Substitutions in an antibody Fv against an XRE family transcriptional regulator

The target is an XRE family transcriptional regulator from Actinomycetes, or possibly one domain of it: MPENPSPVKAARSRAGLRQADLAAAVGVSRQTVVSLERGDYAPSVYLAIRIARALSSSVEELFPLPEEH

The starting antibody Fv has these heavy chain (HC) and light chain (LC) variable domains: VH: QVQLQESGPGLVKPSETLSLTCTVSGYSIANRNNWNWIRQPFGKGLEWMGYIISEDIILFNPSLKNRVTISRDTSKNQFSLKLSSVTAADTAVYYCARLRSDDLPGYWGQGTTVTVSS VL: DIQMTQSPSSLSASVGDRVTITCRASQDIDKQLNWYQQKPGKAPKLLIYYASSLESGVPSRFSGSGSGTDYTFTISSLQPEDIATYFCQQGEDASVTFGGGTKLEIK

Predicted starting complex, target first:
Amino acid sequence: MPENPSPVKAARSRAGLRQADLAAAVGVSRQTVVSLERGDYAPSVYLAIRIARALSSSVEELFPLPEEH
Amino acid sequence: QVQLQESGPGLVKPSETLSLTCTVSGYSIANRNNWNWIRQPFGKGLEWMGYIISEDIILFNPSLKNRVTISRDTSKNQFSLKLSSVTAADTAVYYCARLRSDDLPGYWGQGTTVTVSS
Amino acid sequence: DIQMTQSPSSLSASVGDRVTITCRASQDIDKQLNWYQQKPGKAPKLLIYYASSLESGVPSRFSGSGSGTDYTFTISSLQPEDIATYFCQQGEDASVTFGGGTKLEIK
Repeated sequence: MPENPSPVKAARSRAGLRQADLAAAVGVSRQTVVSLERGDYAPSVYLAIRIARALSSSVEELFPLPEEH
Repeated sequence: QVQLQESGPGLVKPSETLSLTCTVSGYSIANRNNWNWIRQPFGKGLEWMGYIISEDIILFNPSLKNRVTISRDTSKNQFSLKLSSVTAADTAVYYCARLRSDDLPGYWGQGTTVTVSS
Repeated sequence: DIQMTQSPSSLSASVGDRVTITCRASQDIDKQLNWYQQKPGKAPKLLIYYASSLESGVPSRFSGSGSGTDYTFTISSLQPEDIATYFCQQGEDASVTFGGGTKLEIK
């Protein structure tokens, strides 16, 4: 239920990866990456860690808490 | 401008290891990206062999099983292919390439012919 | 992996003709399909990505369409410089596969 696009897309684009590349690197389908980038899906802790490593980033940077209002 | 250039021996004996290097100019390979090896037997189709993004993210074509190794040397801005136990079926033009991503166009090397023959 | 079946394998047409080449994927590839042109002795050149998007600098006579498993590449009016082999390529999987190619000749 994130209100904004995930920073995952921004980090993936900086790394020059296709969605299929990230998906393969972390063991999910390309459609899961699509859902993550739309903000439709919050990953498990272990998946979030694998994504952060694949993108040379941190879980907090990629999956920030939503603004609390 | 990004340019890719393949180099390596043009002739390899059967059962030996084919070894090729791709030199990248105009872009640092340390910045990730998909760095691919793709081959094409004369008059035939293209076969993707694998890619490297980083030392922790490497993928190979399962049809080539355990024969393929891909590595990079960021200090020389190069990535390399090794194909073990070659046969005549491995005779092809070998390309290195960066495939198009969302934001970046793809680039291909000129290709280098490798012949497997005694 | 995802199999790509490309047809026809060869095609002969006259300058000015409309040319159509097809690729069928073994499963839905969600428009993750590229088309390449390859001239003899040269590396493939990307023409179309995402099934229908024209790569920068590619003449508008080239186009692509399709969705799901069935994709089509069209040259609206064949020119002499379009003699080449054309390949499709799926990008749904990281493990990339190509169609078998279509050799295009001018009558």

Numbering runs sequentially along each chain, and residues without an HC or LC label belong to the target. Nothing here is measured in a lab: the structures are predicted, and each outcome is a computed ranking of the interface.

The site runs from a helix bearing Arg12, Ser13, Arg14 and Ala15, through a loop of Gly16, Leu17 and Arg18, into a helix bearing Ala20, Asp21, Ala24 and Ala25. Arg30, Gln31, Ala54 and Ser56 complete it. At the start, the HC reaches Ala15 to Leu17, Asp21, Ala25, Ala54 and Ser56, while the LC meets Arg18, Ala20, Arg30 and Gln31. Each mutant is built on the best design so far, the incumbent, and compared with it.

Mutant 1. LC Asp93Ser changes a CDR-L3 residue that only grazes Arg18 and Ala20. The mutant ranks better and becomes the incumbent. The serine is just as loosely engaged with the same two residues, so the contacts do not explain the gain. An acid near an arginine might look useful, but this one formed no salt bridge to give up.

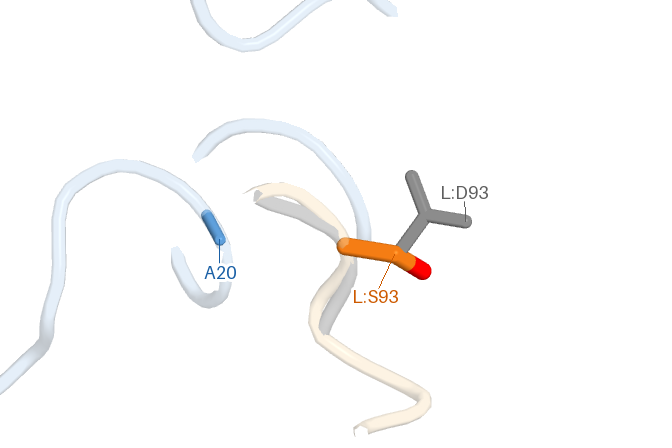
LC Asp93Ser beside Ala20, with the old side chain gray, the new one orange and target residues blue, as in all the close-ups. Only one of the repeated predictions is pictured each time, with dashes for its possible hydrogen bonds; the description keeps to bonds found in a majority of the models.

Mutant 2. HC Asn31Asp and HC Ile53Ser come together. The CDR-H1 asparagine brushes Ala15, and the CDR-H2 isoleucine rests against Leu17 and Asp21. The pair ranks far worse, and the complex can no longer be placed with confidence. Serine is probably too small and polar to cover Leu17, though the new charge at HC position 31 could also be responsible.

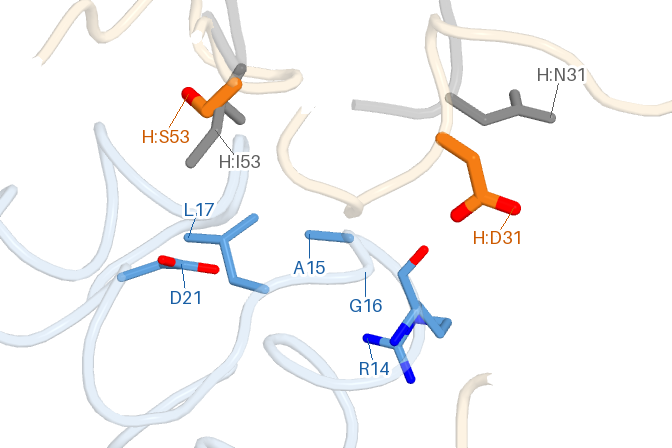
HC Asn31Asp and HC Ile53Ser, laid onto the incumbent's pose, with Ala15, Leu17 and Asp21.

Mutant 3. HC Asn33Asp is combined with HC Tyr51Arg. The CDR-H1 asparagine lies against Gly16 and shares a backbone-to-backbone hydrogen bond with Ala15, while the CDR-H2 tyrosine both contacts and hydrogen-bonds to Asp21. This mutant ranks far worse. The new arginine forms a salt bridge with Asp21 but also sits near the like charge of Arg18. The aspartate keeps the Ala15 bond, yet both it and HC Leu104 lose touch with Gly16. Elsewhere, HC Asp102 takes over a salt bridge to Arg12 from HC Asp103 and bonds to Ser13, and the LC Gly91 backbone bonds to Arg18. Charge repulsion and poorer coverage of Gly16 may outweigh these additions, but the two substitutions cannot be separated.

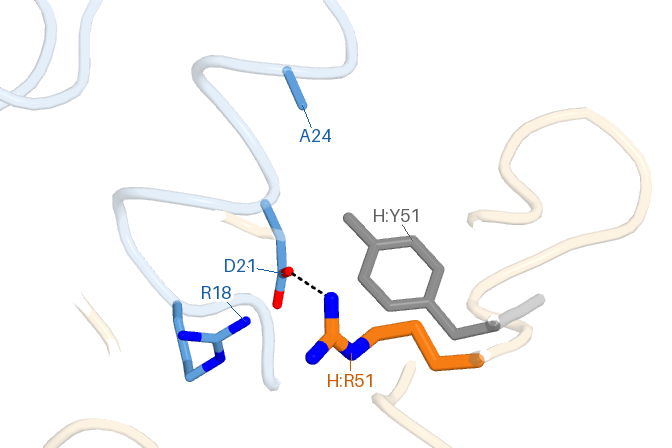
HC Tyr51Arg with Arg18, Asp21 and Ala24.

Mutant 4. HC Ile53Leu moves the branch point of the side chain that rests on Leu17 and Asp21. The result ranks worse. Leucine still reaches Leu17 but not Asp21, and the backbone bond from HC Asn33 to Ala15 disappears. Since the two isomers are similarly hydrophobic, the position seems to depend on isoleucine's shape, which serine also lacks.

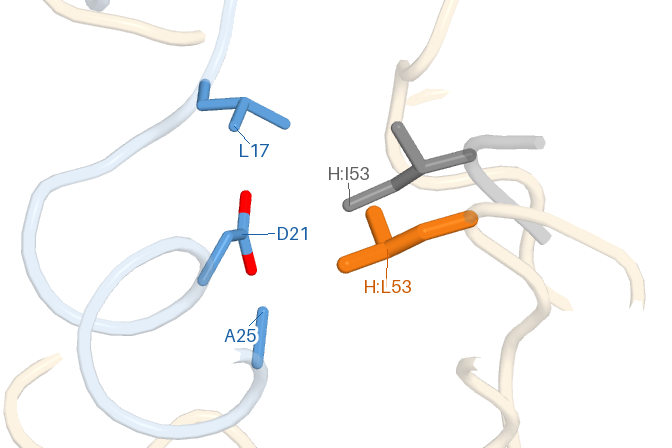
HC Ile53Leu with Leu17, Asp21 and Ala25.

Mutant 5. HC Ser101Glu puts an acid in CDR-H3, where the serine lies against Arg18. It ranks far worse, with no dependable binding mode predicted. Although the charge complements Arg18, the likely difficulty is size, with too little room for a long side chain against the target loop.

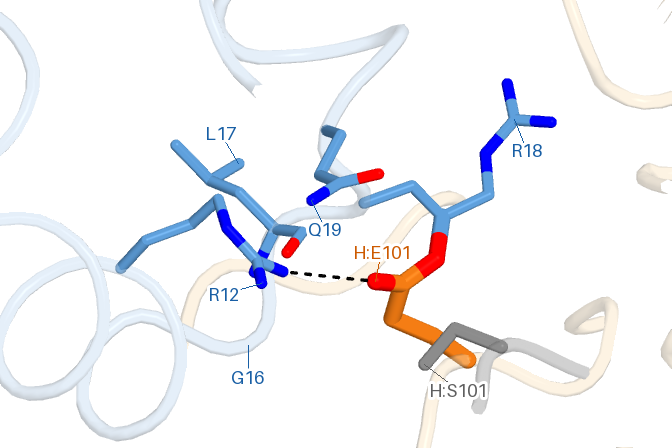
HC Ser101Glu with Arg12, Gly16, Leu17 and Arg18.

Mutant 6. HC Ile57Thr and HC Leu59Phe both alter CDR-H2. The isoleucine spans Ala25 and Ala54, whereas the leucine has no consistent contact with the target. Together they rank worse. Threonine holds Ala25 but loses Ala54, phenylalanine picks up Ala24, and HC Asn34 now touches Asp21. The bond from HC Asn33 to Ala15 is lost again. The added contacts may not make up for those given away, though neither substitution can be blamed alone.

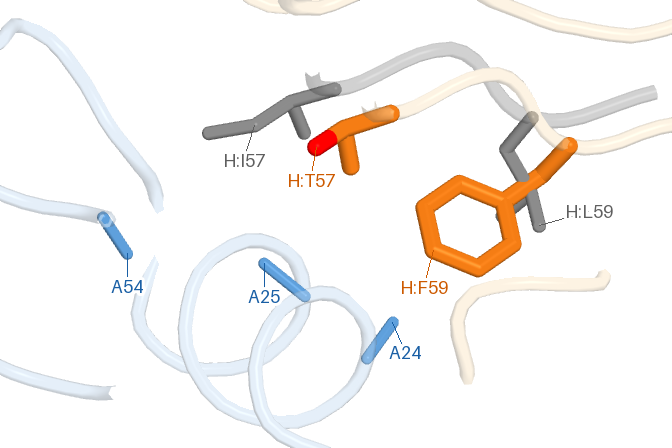
HC Ile57Thr and HC Leu59Phe with Ala24, Ala25 and Ala54.

Mutant 7. LC Ala94Asp replaces a CDR-L3 residue that sits against Ala20 and hydrogen-bonds to Arg18 through its backbone. The mutant ranks far worse, and its placement on the target is uncertain. An alanine facing another alanine suggests a close fit, which a larger side chain would disturb. A negative charge near Asp21 could add to the cost.

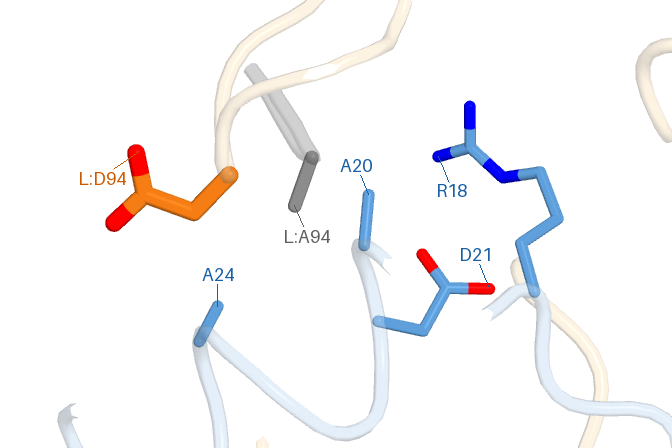
LC Ala94Asp, laid onto the incumbent's pose, with Arg18, Ala20 and Asp21.

Mutant 8. HC Asn33Lys lengthens and charges the residue that bonds to the Ala15 backbone and lies against Gly16. It ranks worse. Lysine keeps the Gly16 contact but loses the bond. As in mutant 3, HC Leu104 leaves Gly16, while HC Asp102 replaces HC Asp103 at Arg12 and bonds to Ser13. Aspartate and lysine each preserve only one of asparagine's two contacts, which suggests that a compact, neutral residue fits best.

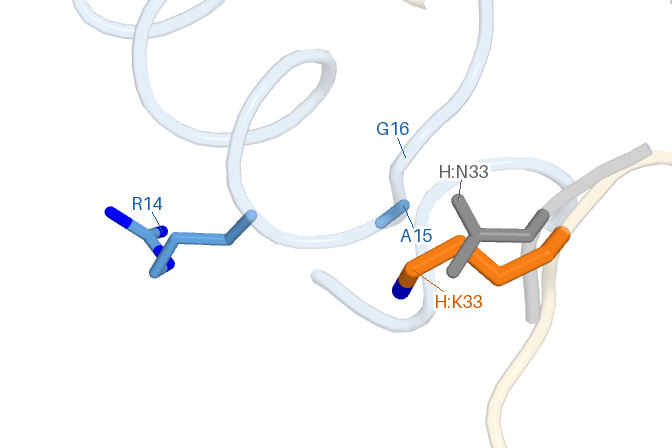
HC Asn33Lys with Arg14, Ala15 and Gly16.

Mutant 9. HC Arg32Leu is paired with HC Leu104Gln. The CDR-H1 arginine touches Ala15 and hydrogen-bonds to Ser56 and the Ala54 backbone, and the CDR-H3 leucine rests on Gly16. The pair ranks far better and is carried forward as the new incumbent. HC Leu32 keeps the Ala15 contact without either hydrogen bond, while HC Gln104 bonds to the backbone of Ser13 and Arg14. HC Ser101 now lies against Gly16 and bonds to its backbone, and the Arg12 salt bridge passes from HC Asp103 to HC Asp102.

The last turn of a helix exposes backbone carbonyls that a glutamine amide can satisfy and a leucine cannot, so CDR-H3 may now be better anchored. Removing an arginine opposite an arginine-rich site could help too, and neither substitution is tested alone. The salt bridge exchange is unlikely to be the whole explanation, since mutants 3 and 8 show it as well.

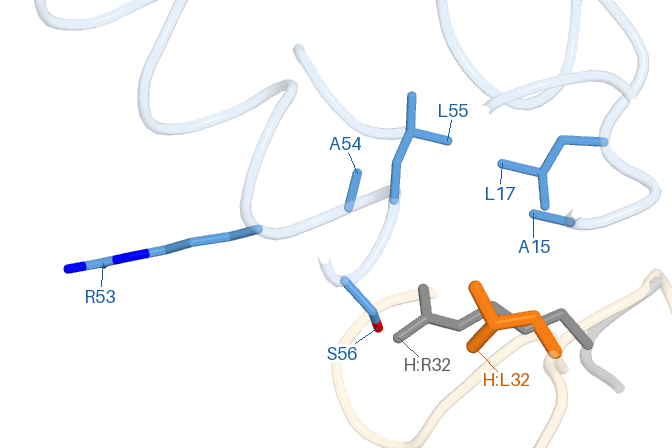
HC Arg32Leu with Ala15, Leu17, Ala54 and Ser56.

Mutant 10. LC Ala94Leu enlarges the side chain that still sits against Ala20 in the incumbent. The ranking is far worse, and no reliable arrangement of the complex emerges. Charged aspartate and nonpolar leucine both fare badly here, pointing to bulk as the shared problem.

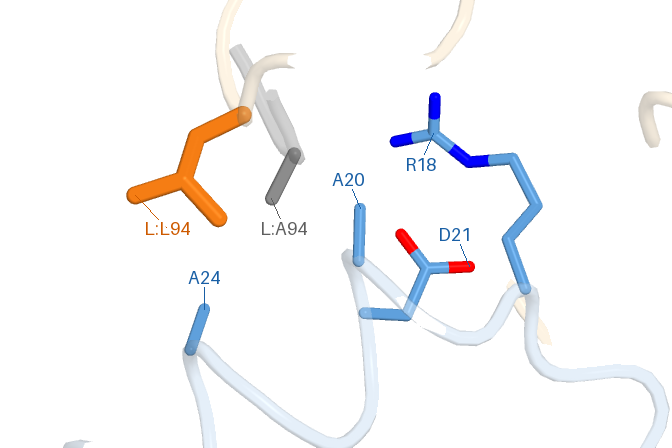
LC Ala94Leu with Arg18, Ala20, Asp21 and Ala24.

Mutant 11. HC Arg100Ser accompanies LC Gln32His. The CDR-H3 arginine makes only marginal contact with Arg18, and the CDR-L1 glutamine lies against Arg30. This combination ranks far worse and leaves the binding mode unresolved. Histidine may fit Arg30 less well than glutamine, or the arginine may support the shape of its own loop, but the result cannot distinguish these possibilities.

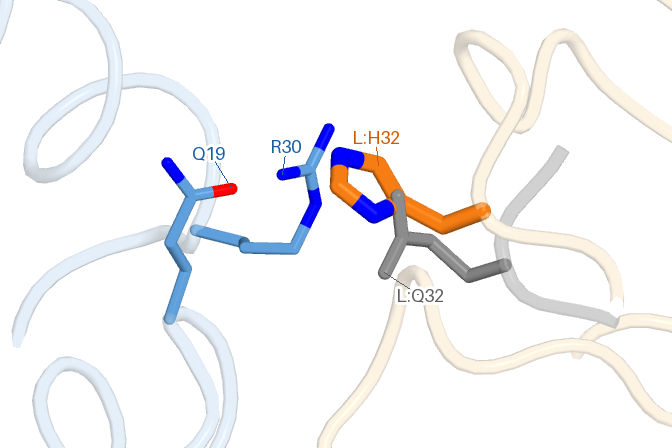
LC Gln32His with Gln19 and Arg30.

Mutant 12. HC Ser101Tyr swaps a small hydroxyl side chain for an aromatic one. The serine now contacts Gly16 and Arg18 and bonds to the Gly16 backbone. The mutant ranks far worse. Tyrosine touches both residues but loses the bond. HC Asn33 also loses its hold on Ala15 and Gly16, and HC Asp102 no longer rests against Ser13. The ring probably wedges the surfaces apart, in keeping with the size limit suggested by glutamate.

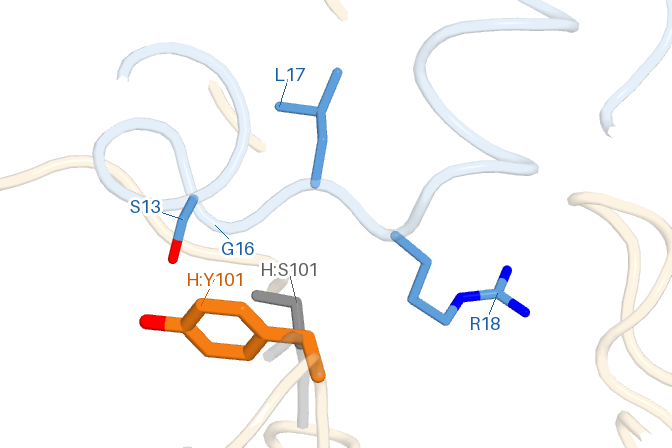
HC Ser101Tyr with Ser13, Gly16, Leu17 and Arg18.

Mutant 13. HC Asn34Tyr changes a CDR-H1 residue that, in the incumbent, also hydrogen-bonds to the Gly16 backbone. It ranks far worse, and the prediction does not settle on a trustworthy complex. A tyrosine probably cannot fit where the short amide sits, or offer a hydrogen bond from the same spot.

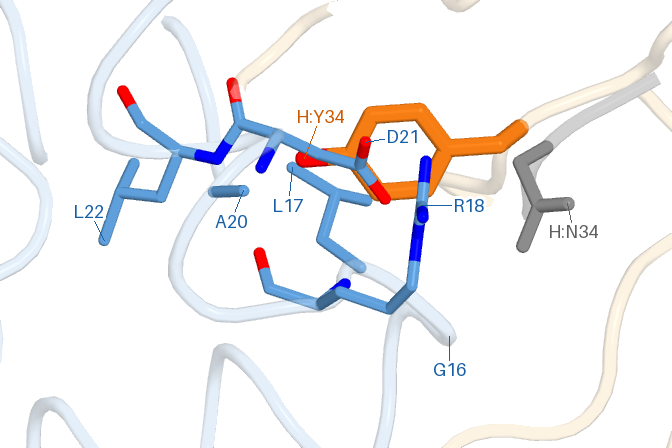
HC Asn34Tyr, laid onto the incumbent's pose, with Gly16, Leu17, Arg18 and Asp21.

Mutant 14. LC Gln32Lys places a positive charge on the residue lying against Arg30. This one ranks worse. The lysine ends up close to Arg30 without the glutamine's packing, and LC Ala94 loses Ala20. Repulsion is a plausible cause, since Arg30 otherwise pairs with the acids LC Asp30 and LC Glu92. It need not explain the histidine mutant, which carries a second substitution.

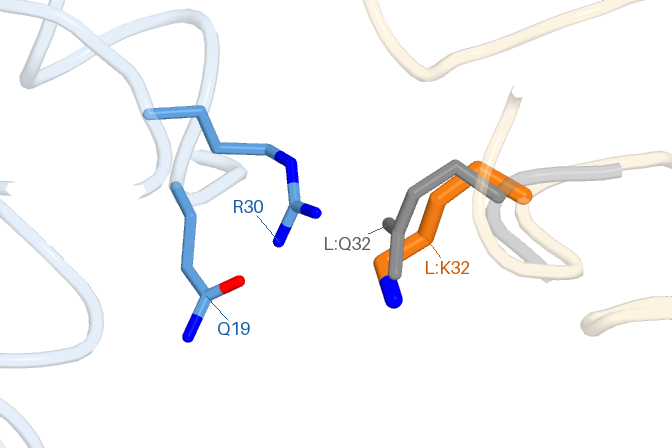
LC Gln32Lys with Gln19 and Arg30.

Mutant 15. HC Asp103Ser removes a CDR-H3 acid that now only skims Ser13. The mutant ranks about the same, so the incumbent stays. The serine makes no consistent target contact, and the bond from HC Ser101 to Gly16 drops out. With HC Asp102 serving Arg12, the second acid appears dispensable, and the Gly16 bond alone does not seem decisive.

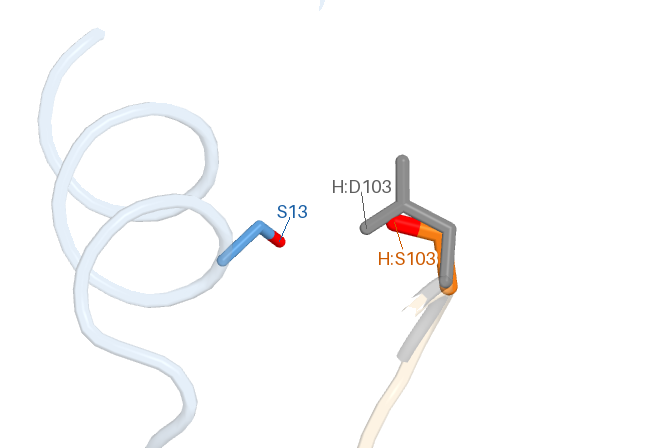
HC Asp103Ser beside Ser13.

The best design overall is mutant 9, carrying LC Asp93Ser, HC Arg32Leu and HC Leu104Gln. It ranks far better than the start, and its interface is predicted with confidence.

Its sequence is: VH: QVQLQESGPGLVKPSETLSLTCTVSGYSIANLNNWNWIRQPFGKGLEWMGYIISEDIILFNPSLKNRVTISRDTSKNQFSLKLSSVTAADTAVYYCARLRSDDQPGYWGQGTTVTVSS VL: DIQMTQSPSSLSASVGDRVTITCRASQDIDKQLNWYQQKPGKAPKLLIYYASSLESGVPSRFSGSGSGTDYTFTISSLQPEDIATYFCQQGESASVTFGGGTKLEIK

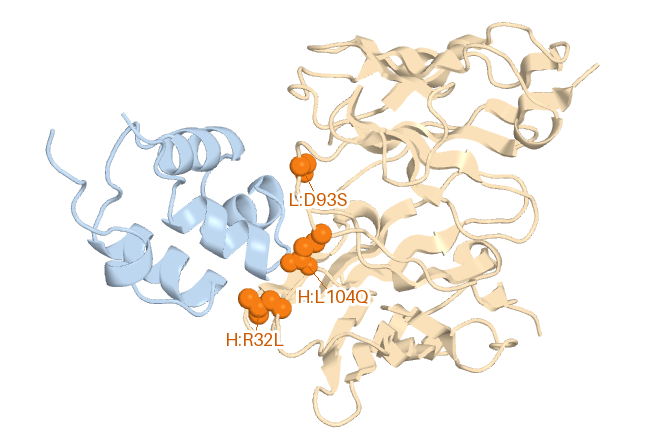
The whole final complex, with the target pale blue, the binder pale orange and side chains that differ from the start as orange spheres.

The predictions favor a binder that fits closely around the target backbone from Ser13 to Gly16. Compact, neutral polar residues suit HC positions 33, 34 and 101, with glutamine at HC 104 reaching the helix end and an acid at HC 102 meeting Arg12. Leucine at HC 32, tested only alongside that glutamine, covers Ala15. In CDR-H2, the favored arrangement keeps isoleucine at HC 53 against Leu17, isoleucine at HC 57 across Ala25 and Ala54, and tyrosine at HC 51 bonded to Asp21. Arg30 is best served by the acids at LC 30 and 92 with neutral glutamine at LC 32, while serine is preferred to aspartate at LC 93. The predictions argue against bulk at HC 34, HC 101 and LC 94, charge at HC 33, and a new positive charge beside Arg30 or, less certainly, Arg18.